Nanobody variants against immunity protein Imm3

The target is immunity protein Imm3 from Bacillota: MNKYNFYESKFRTLESFYMWIEQGSTYDVAASQCMYYDQPQNELDEIVMSITIATRFARCGKLLGDDFKQVLKKKIESFNMLDLSKYNLNEDELKALKEEISEVSGYISN

The starting nanobody, numbered sequentially rather than by an antibody scheme: QVQLVESGGGLVQAGGSLRLSCAASGFTSKLQFMNWFRRAPGKEREFVAAISRKGGFTFYTDSVQGRFTISRDHAKNTVSLQMNSLRPEDTAVYYCAARLPFTRSSPRYWGQGTRVTVSA

Modelled complex:
Amino acid sequence: MNKYNFYESKFRTLESFYMWIEQGSTYDVAASQCMYYDQPQNELDEIVMSITIATRFARCGKLLGDDFKQVLKKKIESFNMLDLSKYNLNEDELKALKEEISEVSGYISN
Amino acid sequence: QVQLVESGGGLVQAGGSLRLSCAASGFTSKLQFMNWFRRAPGKEREFVAAISRKGGFTFYTDSVQGRFTISRDHAKNTVSLQMNSLRPEDTAVYYCAARLPFTRSSPRYWGQGTRVTVSA
Repeated sequence: MNKYNFYESKFRTLESFYMWIEQGSTYDVAASQCMYYDQPQNELDEIVMSITIATRFARCGKLLGDDFKQVLKKKIESFNMLDLSKYNLNEDELKALKEEISEVSGYISN
Repeated sequence: QVQLVESGGGLVQAGGSLRLSCAASGFTSKLQFMNWFRRAPGKEREFVAAISRKGGFTFYTDSVQGRFTISRDHAKNTVSLQMNSLRPEDTAVYYCAARLPFTRSSPRYWGQGTRVTVSA
């Protein structure tokens, strides 16, 4: 059984995202490129990738494009339906993920 | 190819500071981020910090946020990790590492590691 590497997924996502930013991309373009190139390992990873990128929009005061906003709404719905026991997240990982989802949910709503 | 060589490890008391360095050589132009990982005895290797090629973006694992600072010196082609307020749980072999772009796999390039021991 393969353990899902939560923090490694997050940091690899950030590396990809900021690679695009550092080359001159806007936040929306960088997000799109990450989702196109960074193939998720599984359903949780797909959620973690989207949420990780979205926290950068929220924390940097960047407006979410309509397309990305709709993707995020679907990912949050998927998270609420997901059986997390399959991924062997520890308490710190689960807490961090739930906090980030809550942050992004608030950002989308406002 | 790419060579990564760490230095600066040692023994330090809790609350102390240590500065690690990573010298990069070879075809480094495709490396977009430089990373520090660590492996504590009996544990899996874990991400510690990363810095972008131009130095504008840095990331840290939660347990070191606010205590560790990653930086780079373009003239010397080195990356450093300043470790302050060290704790016994920071005891590990620290590795400099780099990924190729567009991959979900582990970093392609690794240094030999430098040992850090933090005594109570």

All structures and outcomes here are computer predictions, with no binding measured.

1. What does F57->S + F59->N + S105->A do to the starting binder? In CDR2, F57 lies against target Y18, I21 and E22, and F59 against target F11, L14 and Y18; S105 in CDR3 grazes target R12. Predicted affinity decreases sharply. No reliable binding arrangement emerges, probably because small polar side chains cannot cover this largely hydrophobic patch.

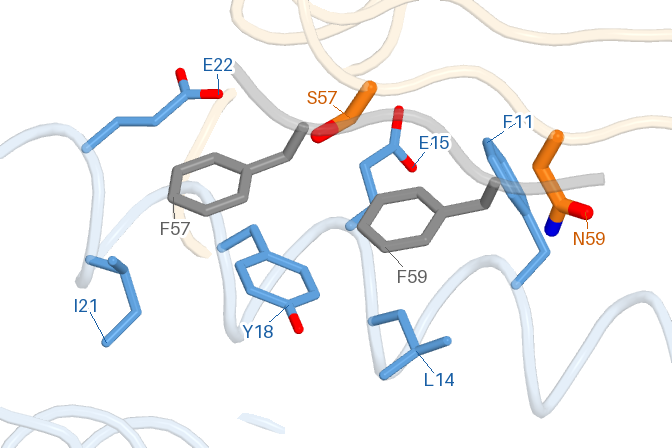
F57->S + F59->N beside target F11, L14, Y18 and I21, with old side chains gray, new ones orange and target residues blue. Here and below, any dashes link polar atoms that lie close in one sampled model; the text goes by what most predictions agree on, which may be fewer bonds.

2. How does F33->G + F57->Y + T103->P compare? Binder F33, in CDR1, touches target E15, Y18 and M19, F57 covers target Y18, I21 and E22, and T103 brushes target R12. Predicted affinity is about the same, so the start remains the running best. Y57 preserves the ring's contacts, while G33 and P103 make no lasting ones. New contacts elsewhere, including binder R108 with target E8 and F11, may compensate.

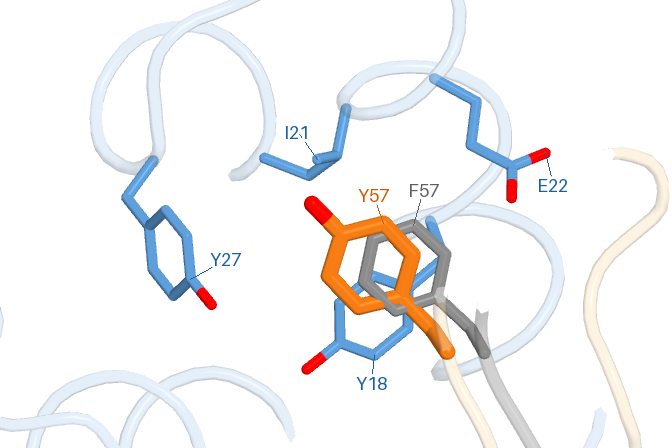
F57->Y near target Y18, I21 and E22.

3. What about S52->T + F59->Y + S105->K? Binder S52, in CDR2, hydrogen-bonds to target E22, F59 covers the hydrophobic patch, and S105 skims target R12. The candidate is predicted to bind more weakly. Its placement is uncertain, leaving no contacts to explain the loss.

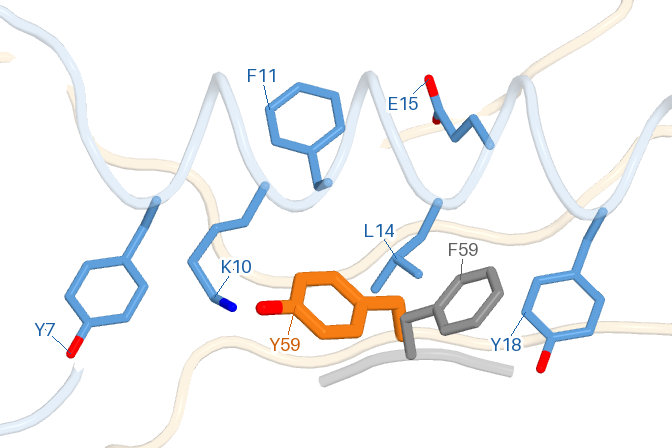
F59->Y near target F11, L14 and Y18.

4. What follows from F33->M + N35->D + R104->K? Binder F33 rests on target E15, Y18 and M19, and N35 hydrogen-bonds to that glutamate. In CDR3, R104 forms a salt bridge with target D45 and meets target S9, R12, D38, Q39 and M49. Predicted affinity decreases, with no dependable complex. Aspartate may repel target E15, and lysine may not reproduce arginine's spread of hydrogen bonds.

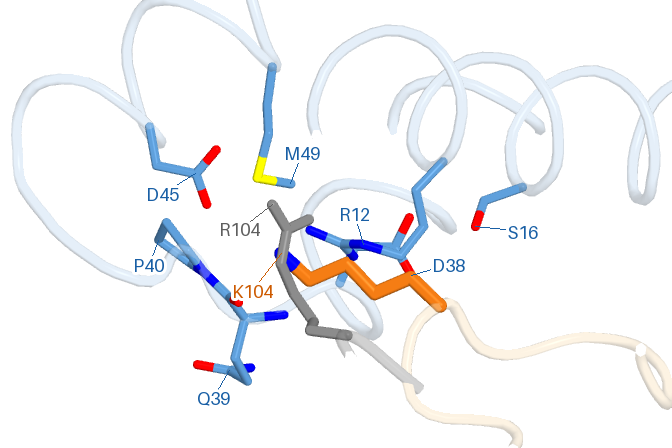
R104->K overlaid on the earlier design's pose, near target D38, D45 and M49.

5. How does F33->Y + S52->R + F59->I fare? Both binder rings touch target Y18 and its neighbours, and S52 bonds to target E22. A large predicted loss follows. The binder finds no clear position; arginine might crowd the site, and isoleucine lacks a flat face for aromatic packing.

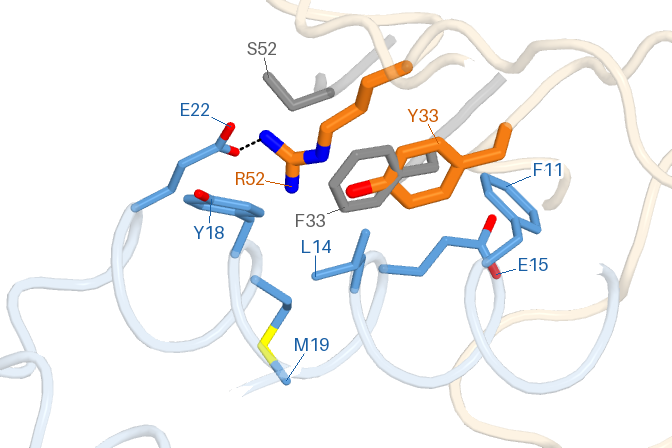
F33->Y + S52->R near target E15, Y18, M19 and E22.

6. Does K54->Y + T103->W + S106->R make a difference? Binder K54 lies against target E22 and bonds to it through the backbone, while T103 and S106 graze target R12 and E8, respectively. Binding is predicted to be weaker. No trustworthy arrangement reveals why, though the added bulk may be hard to accommodate.

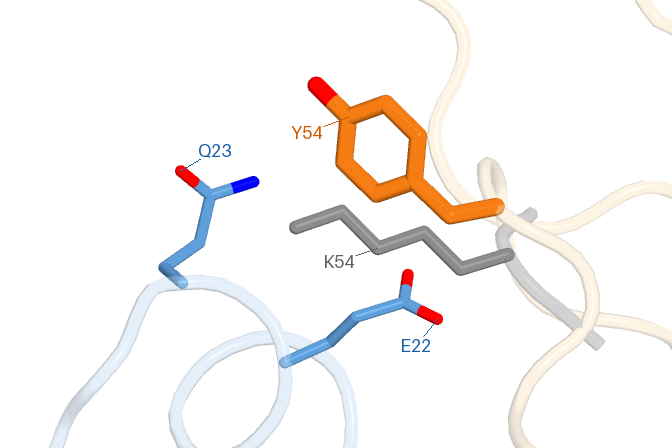
K54->Y beside target E22 and Q23.

7. What happens with Q32->L + G55->N + F57->Y? Binder Q32, in CDR1, touches target M19, G55 just reaches target E22, and F57 covers target Y18, I21 and E22. Predicted affinity increases, making this the running best. N55 now rests against target E22 and adds a backbone hydrogen bond, L32 stays on target M19, and Y57 keeps target Y18 and E22. The added bond and a more hydrophobic partner for methionine could both contribute.

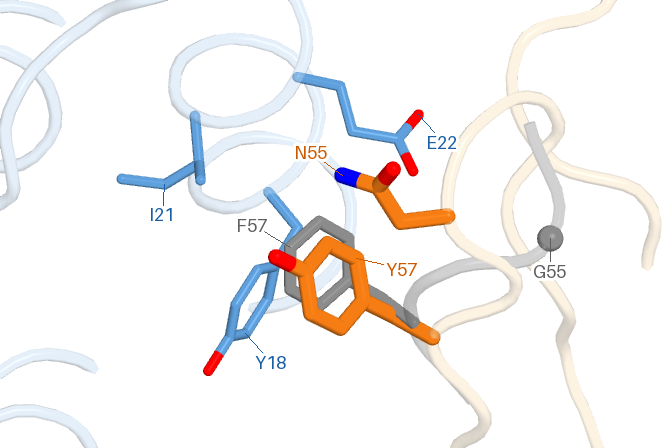
F57->Y + G55->N near target Y18, I21 and E22.

8. Where does F33->G + K54->R + F102->G take this new running best? Binder F33 meets target E15, Y18 and M19, K54 bonds to target E22, and F102 in CDR3 touches target M19, W20 and Q23. Predicted affinity falls steeply, and no definite complex forms. Since glycine at 33 is tolerated in candidate 2, losing both rings around target M19 may be the problem.

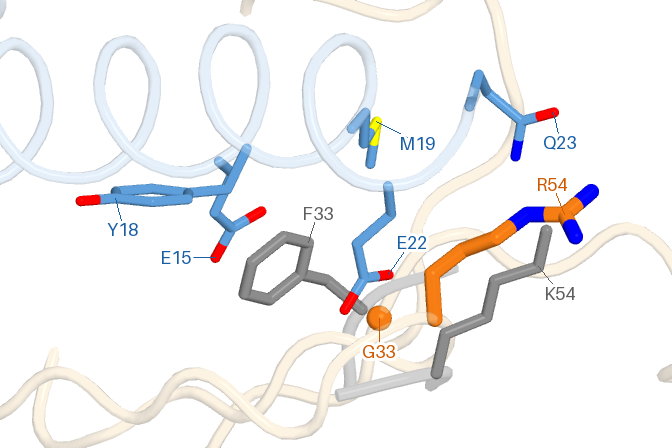
K54->R + F33->G overlaid on the earlier design's pose, near target Y18, M19 and E22.

9. What is the effect of N35->R + N55->K + F59->W? Binder N35 and N55 hydrogen-bond to target E15 and E22, respectively, and F59 sits on target F11, L14 and Y18. The candidate is predicted to bind far more weakly and cannot be placed reliably. Positive charges might suit the glutamates, but the larger side chains may not fit.

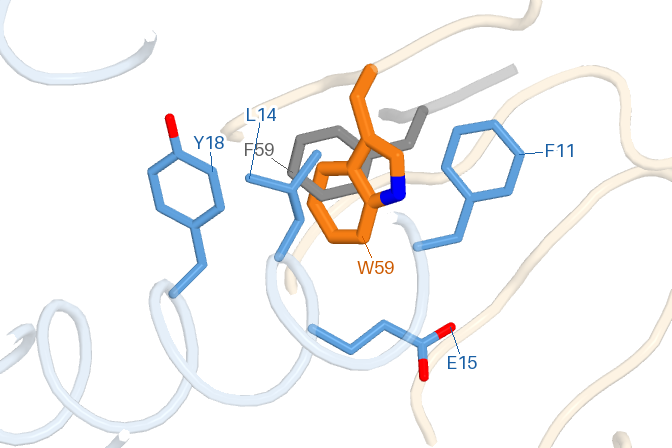
F59->W near target F11, L14 and Y18.

10. And F59->R + R104->H + S106->T? Binder F59 covers the hydrophobic patch, R104 pairs with target D45 amid several hydrogen bonds, and S106 brushes target R12. The predicted loss is large, and the binding geometry unresolved. Arginine probably suits the patch poorly, while the shorter, mostly neutral histidine is unlikely to maintain the salt bridge.

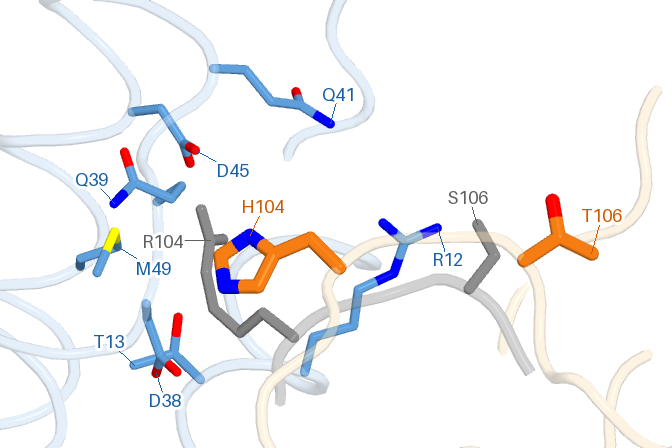
R104->H + S106->T overlaid on the earlier design's pose, near target R12, D38 and D45.

11. What comes of N35->S + S52->N + S105->N? Binder N35 and S52 hydrogen-bond to target E15 and E22, respectively, and S105 skims target R12. This candidate is predicted to bind much more tightly and becomes the running best. The binder shifts, bringing its F33, S35 and framework F37 onto target F11 and its L32 onto target Y18. Binder N52 only grazes that tyrosine, N105 has no lasting contact, and K54 loses its backbone bonds with target E22. Better enclosure of target F11 plausibly outweighs the lost bonds, though no single change can be credited.

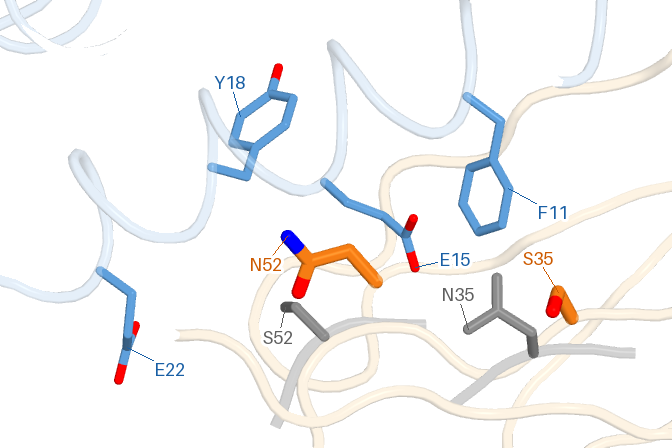
N35->S + S52->N near target F11, E15, Y18 and E22.

12. How does the shifted binder respond to S35->N + Y57->F + R104->P? Its S35 touches target F11, Y57 meets target L14, Y18 and R56, and R104 still pairs with target D45. Predicted affinity decreases greatly. N35 and F57 keep those partners, but P104 merely brushes target D38, and binder F37 leaves target F11. The missing salt bridge and looser packing are likely causes.

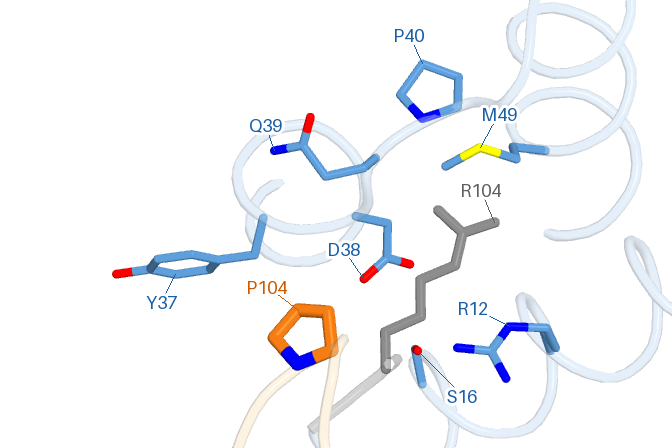
R104->P near target R12, D38, Q39 and M49.

13. What does L32->F + F59->L + R108->K bring? Binder L32 touches target Y18, and F59 now spans target Y7, K10, F11 and L14. In CDR3, R108 lies on target F11 and pairs with target E15. Much weaker binding is predicted, without a settled arrangement. Leucine and lysine may both lack the flat surfaces that suit target F11.

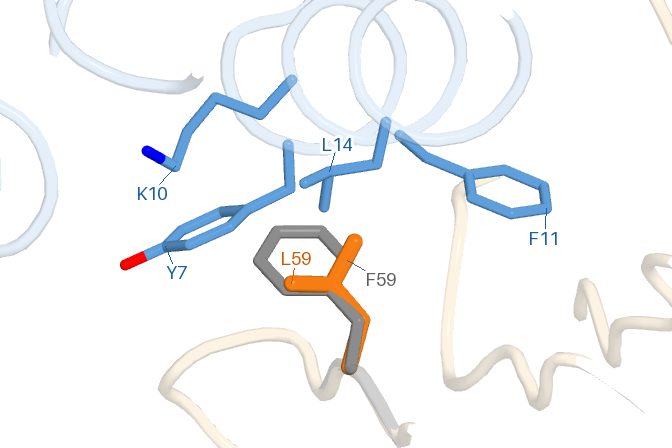
F59->L overlaid on the earlier design's pose, near target Y7, K10, F11 and L14.

14. How about A50->M + K54->Y + P101->W? In CDR2, A50 abuts target F11 and K54 forms a salt bridge with target E22; P101 in CDR3 rests on target M19. The result is a heavy predicted loss with no credible placement. Tyrosine removes the charge, and the other two changes may overfill tight spaces.

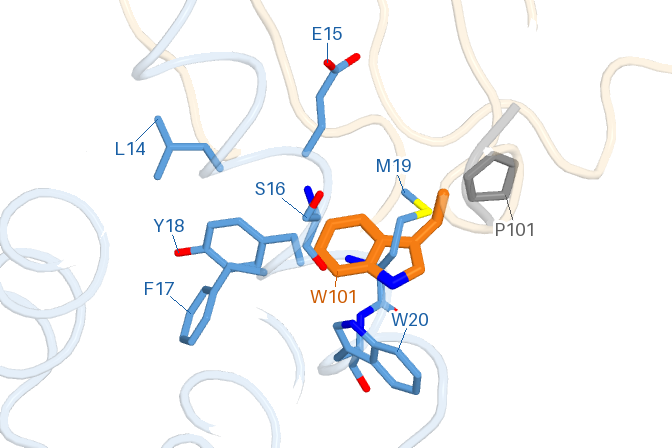
P101->W overlaid on the earlier design's pose, near target E15, Y18 and M19.

15. What results from S35->A + F59->Y + P101->A? Binder S35 meets target F11, F59 spans target Y7, K10, F11 and L14, and P101 touches target M19. Predicted affinity drops sharply. A35 keeps its contact, but Y59 loses target Y7, A101 hardly reaches target M19, and framework R45 loses its salt bridge to target E8. New hydrogen bonds to target Y7, S16 and R56 apparently cannot compensate.

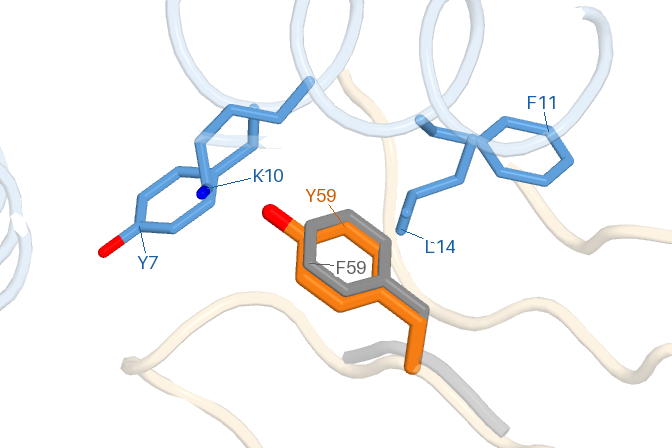
F59->Y near target Y7, K10, F11 and L14.

16. Where does F59->Y + P101->L + F102->V lead? Binder F59 and P101 start with the same partners, while F102 has no stable contact in the running best. The candidate is predicted to bind far more weakly. Y59 retains only target F11, L101 makes no lasting contact, and V102 grazes target M19. Thinner packing at 59 and 101 is the likely reason.

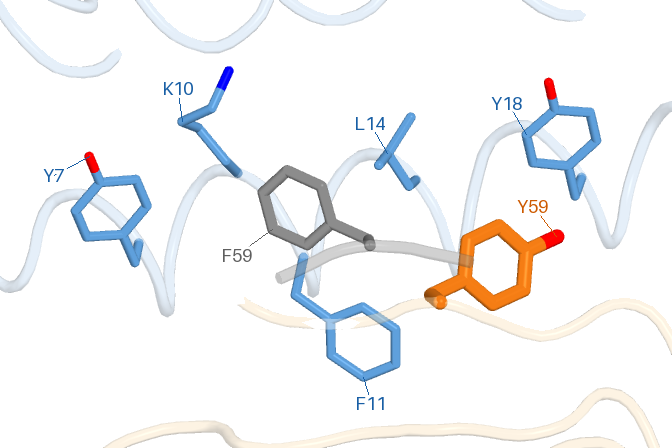
F59->Y near target Y7, F11, L14 and Y18.

The best design overall is candidate 11, which carries Q32->L + N35->S + S52->N + G55->N + F57->Y + S105->N and is predicted to bind much more tightly than the start: QVQLVESGGGLVQAGGSLRLSCAASGFTSKLLFMSWFRRAPGKEREFVAAINRKNGYTFYTDSVQGRFTISRDHAKNTVSLQMNSLRPEDTAVYYCAARLPFTRNSPRYWGQGTRVTVSA

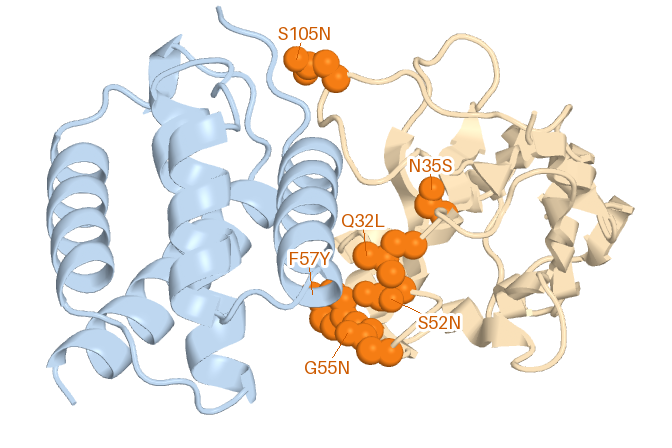
The whole final complex, with the target pale blue, the binder pale orange and side chains that differ from the start as orange spheres.

The predictions favor a binder that surrounds target F11, using rings at 33, 37, 47 and 59 and small side chains at 35 and 50, here serine and alanine. Phenylalanine appears preferred at 59: every candidate replacing it shows a predicted loss, although always alongside other changes. Binder L32 and Y57 extend the packing to target Y18, and compact P101 covers target M19.

Around this core, the predictions favor positive side chains facing the target's acids: binder R104 with target D45, R99 and R108 with target E15, K54 with target E22, and R45 with target E8. They argue against bulky residues at 35, 50 and 101, against replacing the arginine at 104, and against giving up hydrophobic packing for scattered hydrogen bonds.